# Replacements in an antibody Fv directed at a Shewanella DUF5666 domain-containing protein

Target, possibly a single domain of the protein: MKKLIKNTAIIITSSLIYLSSSAIAAEIEGVISSVDNQQQTIEIHNTKLLVDNRTRIENSRMNFSDLRPGMYVEVDYIYLNNKLVATEIDLDD

Starting Fv: VH: EVKLVESGGGLVKPGGSLKLSCTASGIFISEIIMSWVRQIPEKRLEWVASISGDGSTSYPDSVKGRFTISRDNVRNILYLQMSSLRSEDTALYYCARRGRNGYWGQGTLVTVSS VL: DIVMTQAAFSNPVTLGTSASISCRSTKSVLSSYGIYFLYWYLQKPGQSPQLLIYQLSNRASGVPDRFSSSGSGTDFTLRISRVEAEDVGVYYCAQSHEGRWTFGGGTKLEIK

Predicted starting complex, target first:
């Protein structure tokens, strides 16, 4: 049980822990090229990122509806359910 | 854990050239802004170059035309090519990330002296 | 470029008391979105700078809540409550408004 629990950190939470256990910070920074309101995604450098209810935008001072193409942003993200999901978005200059 | 390790510093004569490297691990530099910042030990910090994810570069007037920032996204290495070096370019050169995730390397010393 | 100005030394403080470090900019660092692109860094002896505060008042990850920062216009203050010996070092304010970093000259925190 104990040995299986240590090894199953990869098995039980494969999508989230696999991304976190790679020891790579998943960060992207750039200009928002497009915003898809129906899918709730933003695109930066041809990378689409899902923005969901848990994403902190400007430390929870902004919502998805405030995001526009042309904004320069710094984004932390994770890989979850075969999608890239933004966890934190901050406006930058 | 993110680590930034600078190398390539040394002694160079005025008018000379030097190329600095910053090896990054724990983060991919291809999608973020990376910068070089210099410091005379425990004195003023001065930004000298940035490169963004799209490859755009920027420099202050003090080094524009003499310094060139570049990167190798496959090897995850940031470079600073310095040319026409002057005594006032003598400093500890840091590889750094600005903003909320503010990572800094340990620096590599460049000494420009006759 | 925007010039950032700091006094070279703080008033000496006794361990466990509060310290304040001031920073002034020659121009506003407020973005059109209402966000101050103002940062505080600590450089401990023999170490590289480390981020304390981003965007005026947000603490970086792992920074204790005894560090706080405030300001408006062109005047900014870092406050350290209950100063500890490990807080010794040089504190730099910085701005990155419009993508161009500039740093203050640094303020050395003095104990006793």
């Amino acid at each position: 049980m104990k040995k299986l629990i240590k090894n199953t950190a990869i098995i039980i939470t494969s999508s989230l822990i696999y991304l976190s256990s790679s020891a790579i910070a998943a960060e992207i920074e750039g200009v928002i090229s497009s915003v898809d309101n129906q899918q709730q995604t933003i695109e930066i450098h041809n990378t689409k990122l899902l923005v969901d209810n848990r994403t902190r935008i400007e430390n929870s001072r902004m919502n998805f509806s405030d995001l526009r193409p042309g904004m320069y942003v710094e984004v932390d993200y994770i890989y979850l359910n075969n999608k890239l999901v933004a966890t934190e978005i901050d406006l930058d200059d | 854990e993110v680590k930034l390790v600078e190398s390539g510093g040394g002694l160079v004569k005025p008018g000379g050239s030097l190329k600095l490297s910053c090896t990054a691990s724990g983060i991919f530099i291809s999608e973020i802004i990376m910068s070089w910042v210099r410091q005379i030990p425990e004195k003023r910090l001065e930004w000298v170059a940035s490169i963004s994810g799209d490859g755009s570069t920027s420099y202050p007037d003090s080094v524009k035309g003499r310094f060139t920032i570049s990167r190798d996204n496959v090897r995850n290495i940031l470079y600073l090519q310095m040319s026409s070096l002057r005594s006032e370019d003598t400093a500890l050169y840091y590889c750094a990330r600005r903003g909320r995730n503010g990572y800094w390397g340990q620096g590599t010393l460049v000494t420009v002296s006759s | 470029d925007i010039v950032m100005t700091q006094a070279a030394f703080s008033n000496p403080v006794t361990l466990g008391t509060s310290a304040s470090i001031s920073c002034r900019s020659t121009k506003s660092v407020l973005s059109s979105y209402g966000i101050y692109f103002l940062y505080w860094y600590l450089q401990k002896p023999g170490q590289s700078p480390q981020l304390l505060i981003y965007q005026l008042s947000n603490r970086a990850s792992g920074v204790p809540d005894r560090f706080s920062s405030s300001g408006s216009g062109t005047d900014f203050t870092l406050r350290i409550s209950r100063v500890e010996a490990e807080d010794v070092g040089v504190y730099y304010c910085a701005q990155s408004h419009e993508g161009r970093w500039t740093f203050g000259g640094g303020t050395k925190l003095e104990i006793k």

The site is an acidic surface formed by target strand residues Glu27, Glu29, Glu74, Asp76, Glu88 and Asp90 and the terminal Asp92 and Asp93, with Ile28, His45 and Leu91 alongside. Initially, CDR-H1 of the heavy chain (HC) lies along target residues 24–29, CDR-H3 faces the carboxylates, and the light chain (LC) meets the target's C-terminal end. All structures here are modeled, so every effect on binding is a prediction rather than a measurement.

Binder residues carry HC or LC, and all others belong to the target. Numbering is sequential along each chain, not by an antibody scheme. Each step is compared with the parent, the best design up to that point.

## 1. HC Glu31→Val and HC Arg97→Tyr

This pair is predicted to be strongly deleterious. In the parent, HC Arg97 forms salt bridges with Glu27, Glu29 and Glu74, while HC Glu31 contacts Ile28, His45 and the Glu29 backbone. The variant cannot be placed reliably on the target. Removing a cation from the acidic cluster is a plausible cause, but the replacements are not separated.

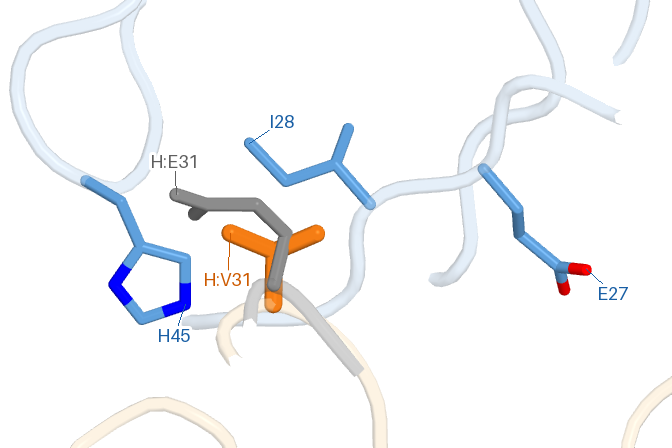
HC Glu31→Val is shown near Glu27, Ile28 and His45, with the old side chain gray, the new one orange and target residues blue. Throughout, dashed lines are the polar contacts of just the one model drawn; a bond that most other predictions lack is treated as absent in the text.

## 2. HC Arg100→Asn

Predicted affinity decreases sharply. HC Arg100 pairs with Asp76 and Asp90 and rests against Glu88, whereas the variant has no dependable binding mode. The shorter, uncharged asparagine probably cannot hold these carboxylates.

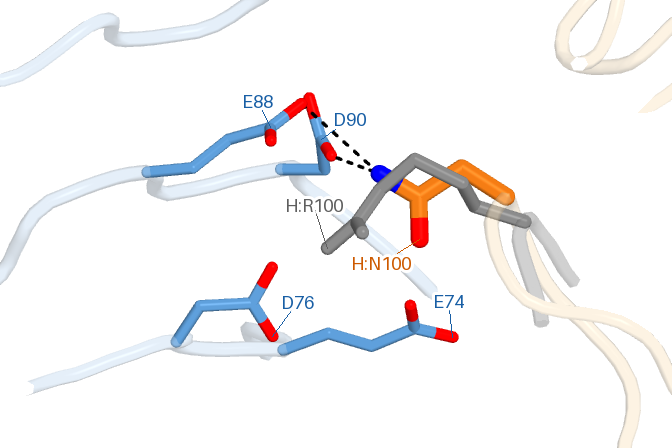
HC Arg100→Asn is shown with Glu74, Asp76, Glu88 and Asp90.

## 3. HC Glu31→Phe, HC Ile32→Leu, LC Tyr33→Asn and LC Glu98→Gly

The combination is superior by the score and becomes the parent. HC Phe31 keeps the Ile28 contact and the backbone bond to Glu29, and lies against His45 instead of hydrogen bonding to it. HC Leu32 retains Glu27 and Ile28 but leaves Glu29. LC Asn33 gives up packing against Met71 and Leu91, while LC Gly98 still bonds to Asp93 through its backbone. Removing two glutamates may ease repulsion from the acidic target, although no single replacement can be credited.

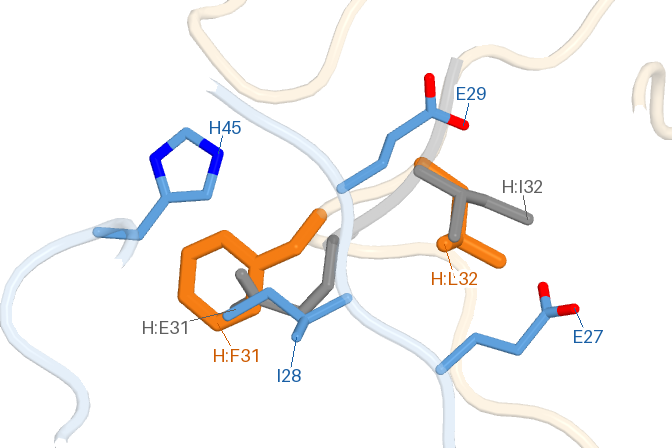
HC Glu31→Phe and HC Ile32→Leu are shown with Glu27, Ile28, Glu29 and His45.

## 4. HC Ile33→Gly

Predicted affinity increases, and the glycine is carried forward. Side-chain packing against Glu29 disappears, but the backbone hydrogen bond remains. HC Gly53 and HC Asp54 gain hydrogen bonds to Tyr72 and His45, respectively, and HC Arg98 trades its Glu29 salt bridge for one with Asp93. Less bulk may let CDR-H2 approach the target.

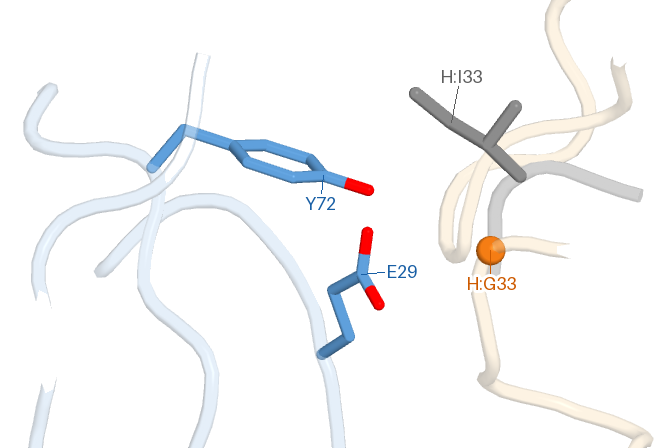
HC Ile33→Gly is shown with Glu29 and Tyr72.

## 5. HC Asp54→Trp and HC Arg100→Lys

This variant is far less likely to bind, by the model. HC Trp54 exchanges a hydrogen bond to His45 for packing across Gly30, Val31, His45 and Tyr72, and HC Lys100 still pairs with Asp76 and Asp90. Hydrogen bonds elsewhere, to Ala25, Glu27 and target Glu58, are lost. The new local contacts look reasonable and do not explain so large a decline.

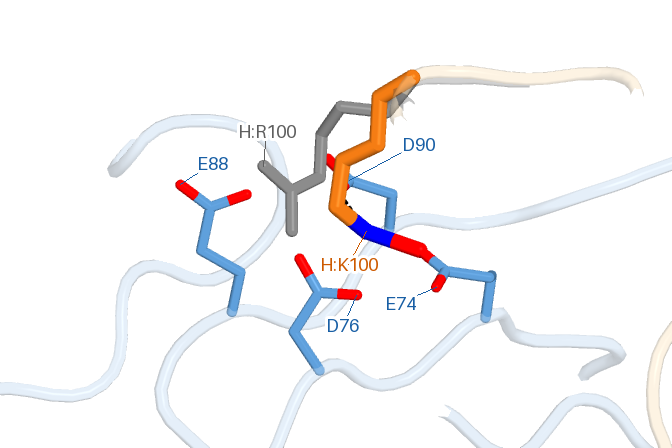
HC Arg100→Lys is shown with Glu74, Asp76, Glu88 and Asp90.

## 6. HC Asp54→Tyr

The replacement is predicted to be beneficial and is retained. Where aspartate bonds only to His45, HC Tyr54 covers Gly30, Val31 and His45 and hydrogen bonds to the Val31 backbone. Broader packing and one less negative charge probably outweigh the hydrogen bonds lost elsewhere, to Tyr72 and Asp93.

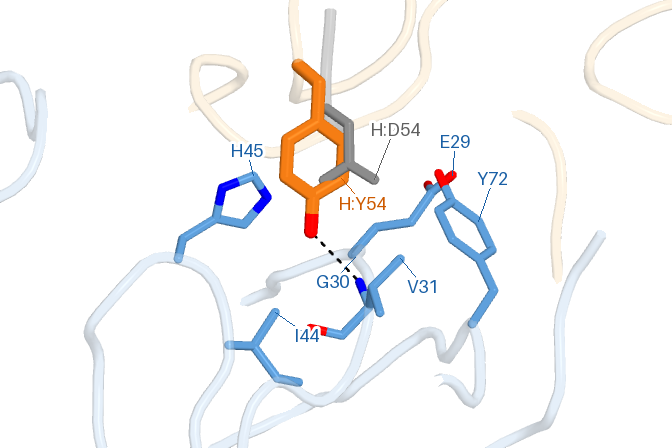
HC Asp54→Tyr is shown with Gly30, Val31, His45 and neighboring target residues.

## 7. LC Phe37→Tyr and LC Asn58→Asp

By the model, this design is more likely to bind, and both replacements enter the parent. LC Tyr37 preserves ring contacts with Leu91, Asp92 and Asp93 and adds a hydrogen bond to the Leu91 backbone. LC Asp58 keeps the bond to Asn59 and turns the one to Arg61 into a salt bridge, despite lying near target Glu58. A local cation may thus accommodate an acid on this negative surface, though the two contributions are unresolved.

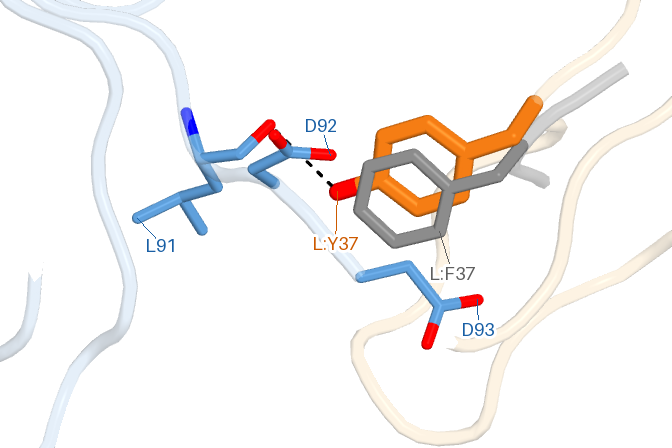
LC Phe37→Tyr is shown with Leu91, Asp92 and Asp93.

## 8. LC Tyr54→Ile

The variant is inferior by the score. Framework residue LC Tyr54 hydrogen bonds to Asn59, whereas isoleucine makes no persistent contact. HC Arg100 also loses its bond to Asn59, suggesting that the tyrosine supports a polar network shared by both chains.

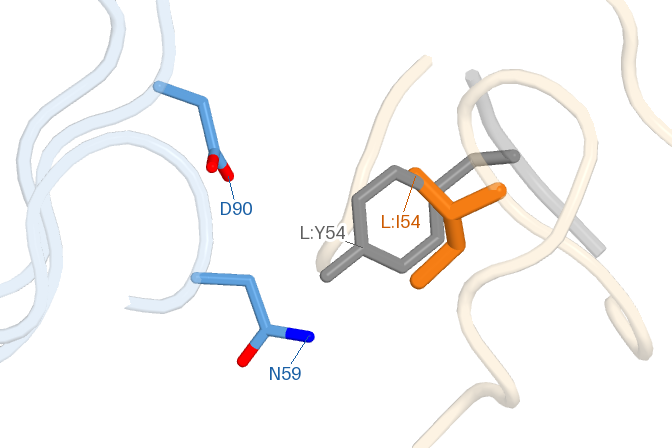
LC Tyr54→Ile is shown with Asn59 and Asp90.

## 9. HC Phe31→Leu, HC Tyr54→Phe, HC Tyr103→Ile and LC Asn33→Arg

Together these cause a large decrease in predicted affinity. HC Leu31 retains only Ile28, HC Phe54 retains only His45, and HC Ile103 lacks the hydrogen bond to Glu27. LC Arg33 gains Met71 packing and an Asp93 salt bridge, but the Fv shifts and HC residues 26–28 lose contacts. The disruption is too widespread to assign to one replacement.

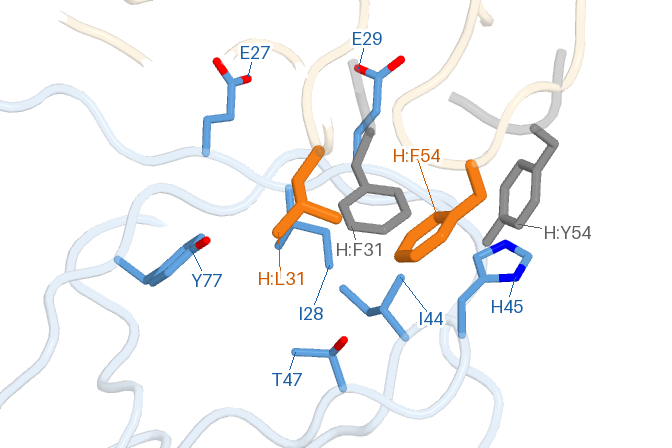
HC Tyr54→Phe and HC Phe31→Leu are shown with target residues including Ile28, Glu29 and His45.

## 10. LC Tyr37→Arg

Arginine here is predicted to be deleterious. It forms salt bridges with Asp92 and Asp93 but forfeits the ring's packing and the hydrogen bond to Leu91. An aromatic surface appears to matter more than complementary charge at this position.

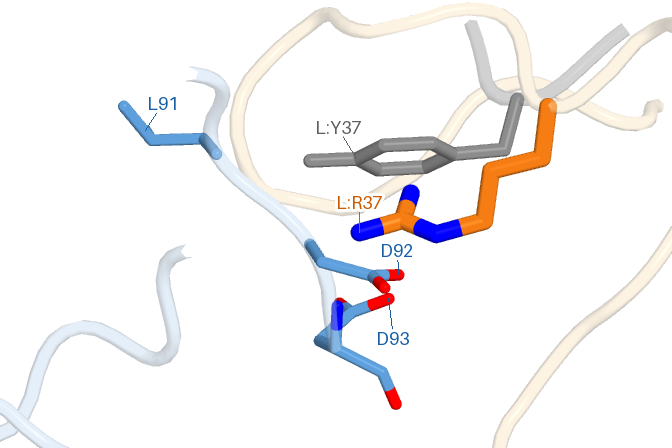
LC Tyr37→Arg is shown with Leu91, Asp92 and Asp93.

## 11. HC Asn101→His

This step is predicted to be neutral, and the parent stands. Histidine keeps the hydrogen bonds to Glu27 and Asp76 while its packing moves from the former to the latter. Either side chain seems an adequate donor.

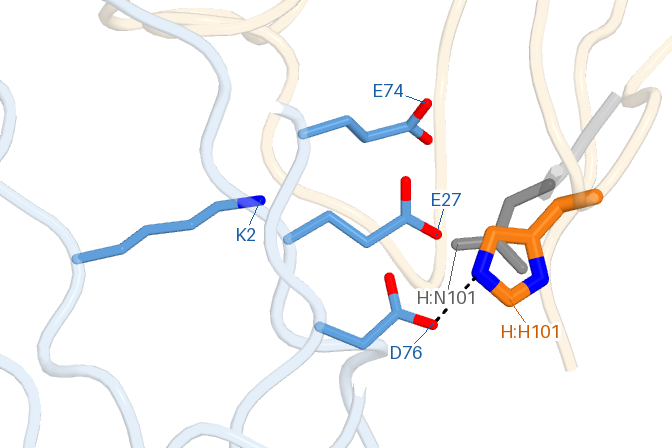
HC Asn101→His is shown with Lys2, Glu27, Glu74 and Asp76.

## 12. HC Phe31→Arg and HC Tyr54→Lys

The pair is markedly inferior by the score. HC Arg31 holds His45 and the Glu29 backbone but loses Ile28. HC Lys54 only grazes His45, leaving Gly30 and Val31. Added positive charge apparently cannot replace aromatic packing on this less acidic patch.

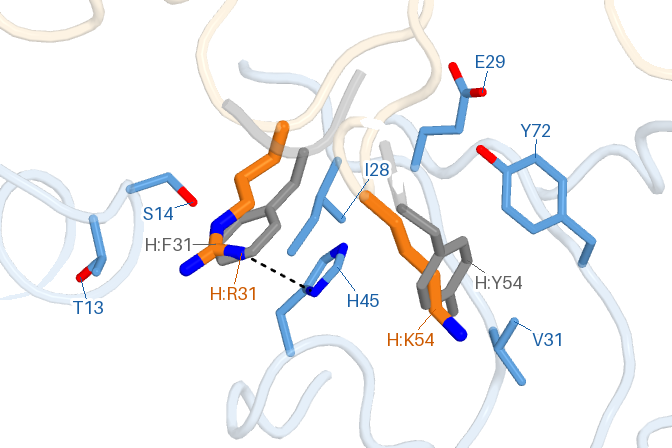
HC Phe31→Arg and HC Tyr54→Lys are shown with target residues including Ile28, Glu29, Val31 and His45.

## 13. LC Ile35→Phe

Predicted affinity is essentially unchanged, and isoleucine stays. The ring keeps the Leu91 contact and reaches target Glu58, but LC Gln55 loses hydrogen bonds to Arg61 and Leu91. Gains and losses may cancel.

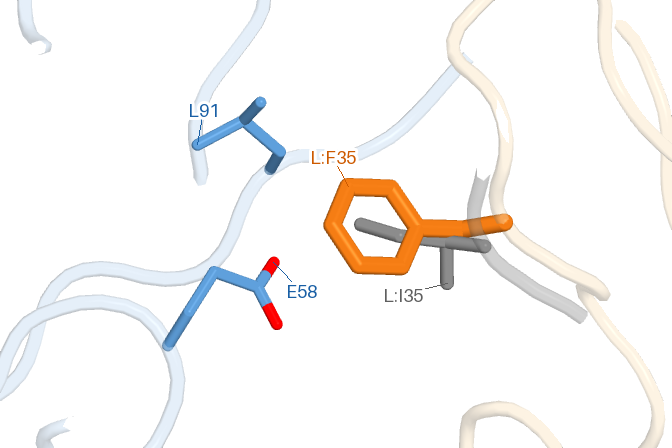
LC Ile35→Phe is shown with target Glu58 and Leu91.

## 14. HC Leu32→Phe

The model makes this variant much less likely to bind. HC Phe32 adds Glu29 to the Glu27 and Ile28 contacts, and CDR-H3 gains bonds to Glu74. However, HC Gly26 loses its backbone bond to Ala25, and HC Ile27 separates from Ala25 and Glu27. Since isoleucine and leucine both fit at HC 32, the larger ring probably displaces the start of CDR-H1.

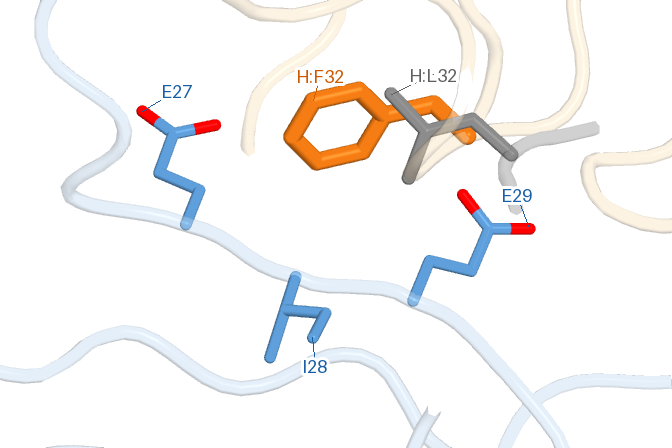
HC Leu32→Phe is shown with Glu27, Ile28 and Glu29.

## 15. HC Tyr54→Asp and HC Asn101→Lys

With these replacements, predicted affinity decreases. HC Lys101 converts the hydrogen bonds with Glu27 and Asp76 into salt bridges, but HC Asp54 loses the tyrosine's packing and only brushes the target. Reversal of step 6 could account for the decline, leaving the lysine's own effect unknown.

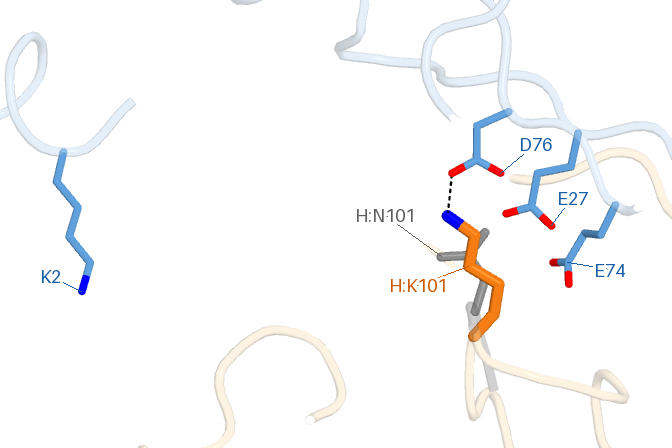
HC Asn101→Lys is shown with Lys2, Glu27, Glu74 and Asp76.

## 16. HC Ile27→Leu and LC Tyr37→Phe

The variant is comparable by the score and is not adopted. HC Leu27 contacts Ala25 and Glu27 as isoleucine does. LC Phe37 loses the hydrogen bond to Leu91 but keeps the ring packing. The hydroxyl therefore seems dispensable, which hints, without isolating it, that LC Asp58 contributes in step 7.

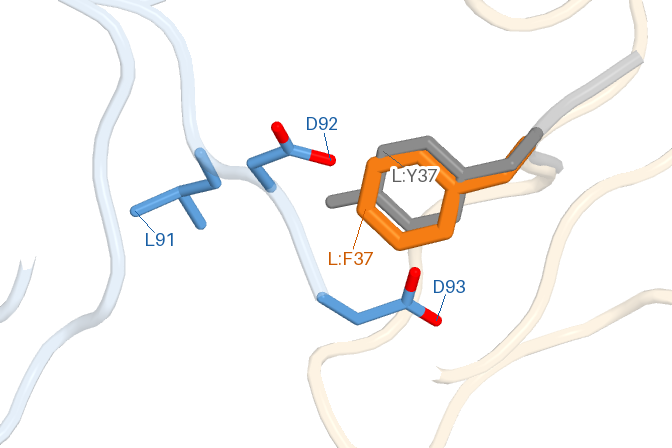
LC Tyr37→Phe is shown with Leu91, Asp92 and Asp93.

## 17. HC Gly26→Asn and HC Ile27→Met

By the model, binding is about as likely as before, and the parent is kept. HC Asn26 loses the backbone bond to Ala25 and merely skims Ala23, while HC Met27 no longer rests on Ala25 or Glu27. These contacts appear expendable, so their loss alone is unlikely to explain step 14.

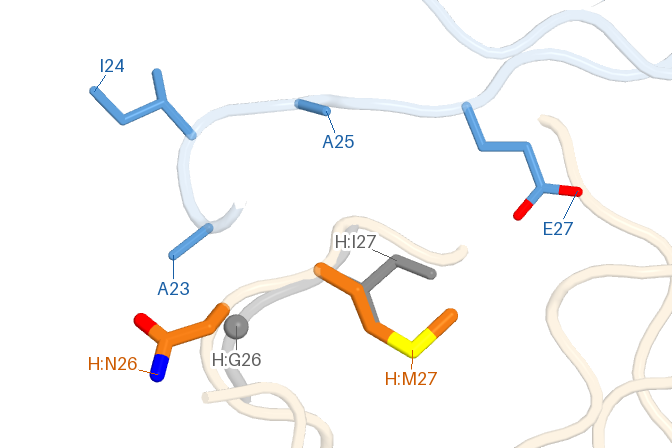
HC Gly26→Asn and HC Ile27→Met are shown with Ala23, Ile24, Ala25 and Glu27.

## 18. HC Phe28→Leu

The predicted effect is neutral, and phenylalanine remains. Leucine contacts Ile10 in place of Ile12, Ser15 and Ile24, suggesting that this hydrophobic contact need not be precise.

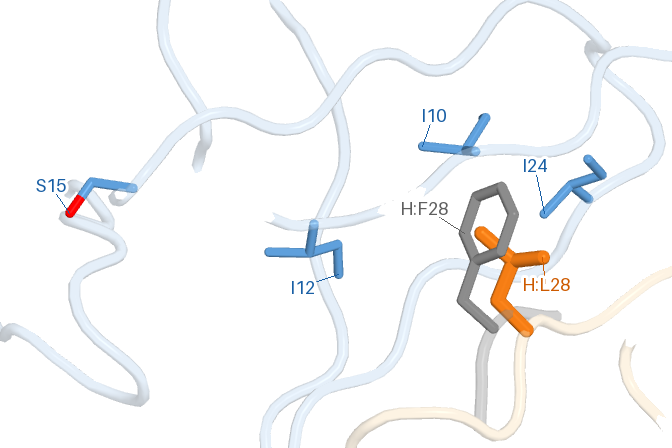
HC Phe28→Leu is shown with Ile10, Ile12, Ser15 and Ile24.

## Final design and target preferences

The best design is the one from step 7: VH: EVKLVESGGGLVKPGGSLKLSCTASGIFISFLGMSWVRQIPEKRLEWVASISGYGSTSYPDSVKGRFTISRDNVRNILYLQMSSLRSEDTALYYCARRGRNGYWGQGTLVTVSS VL: DIVMTQAAFSNPVTLGTSASISCRSTKSVLSSNGIYYLYWYLQKPGQSPQLLIYQLSDRASGVPDRFSSSGSGTDFTLRISRVEAEDVGVYYCAQSHGGRWTFGGGTKLEIK

It is far superior to the starting Fv by the score. It carries HC Glu31→Phe, HC Ile32→Leu, HC Ile33→Gly and HC Asp54→Tyr, together with LC Tyr33→Asn, LC Phe37→Tyr, LC Asn58→Asp and LC Glu98→Gly.

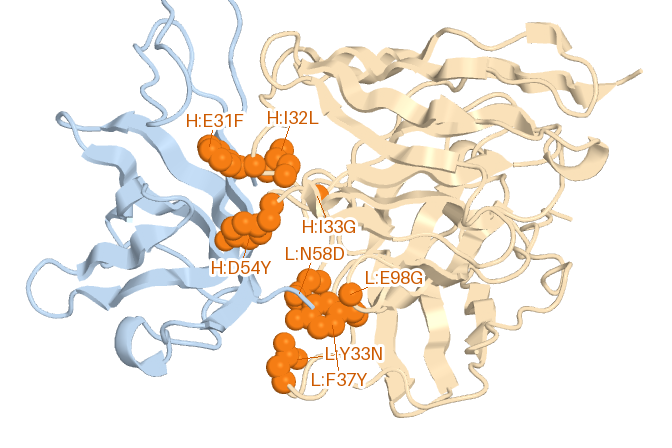
The final complex is shown with the target pale blue, the binder pale orange and side chains that differ from the start as orange spheres.

The predictions favor a cationic CDR-H3 flanked by aromatic packing. In the final model, HC Arg97 pairs with Glu27, Glu29 and Glu74, HC Arg98 with Asp92, and HC Arg100 with Glu88 and Asp90. Of these, only HC Arg100 is tested alone. HC 101 accepts asparagine or histidine as a donor to Glu27 and Asp76.

Around this center, the favored design places tyrosine at HC 54 against Gly30, Val31 and His45, an aromatic ring at LC 37 against Leu91–Asp93, and tyrosine at LC 54 bonding to Asn59. Glycine suits HC 33, and an aliphatic side chain suits HC 32. HC Phe31 beside Ile28 and LC Asp58 beside Arg61 are supported only in combination with other replacements. HC 26–28 and LC 35 tolerate the changes tried.

The predictions argue against removing the CDR-H3 arginines, adding bulk at HC 32 or HC 33, placing an acid at HC 54, or trading the aromatic contacts for cations merely because the target is acidic.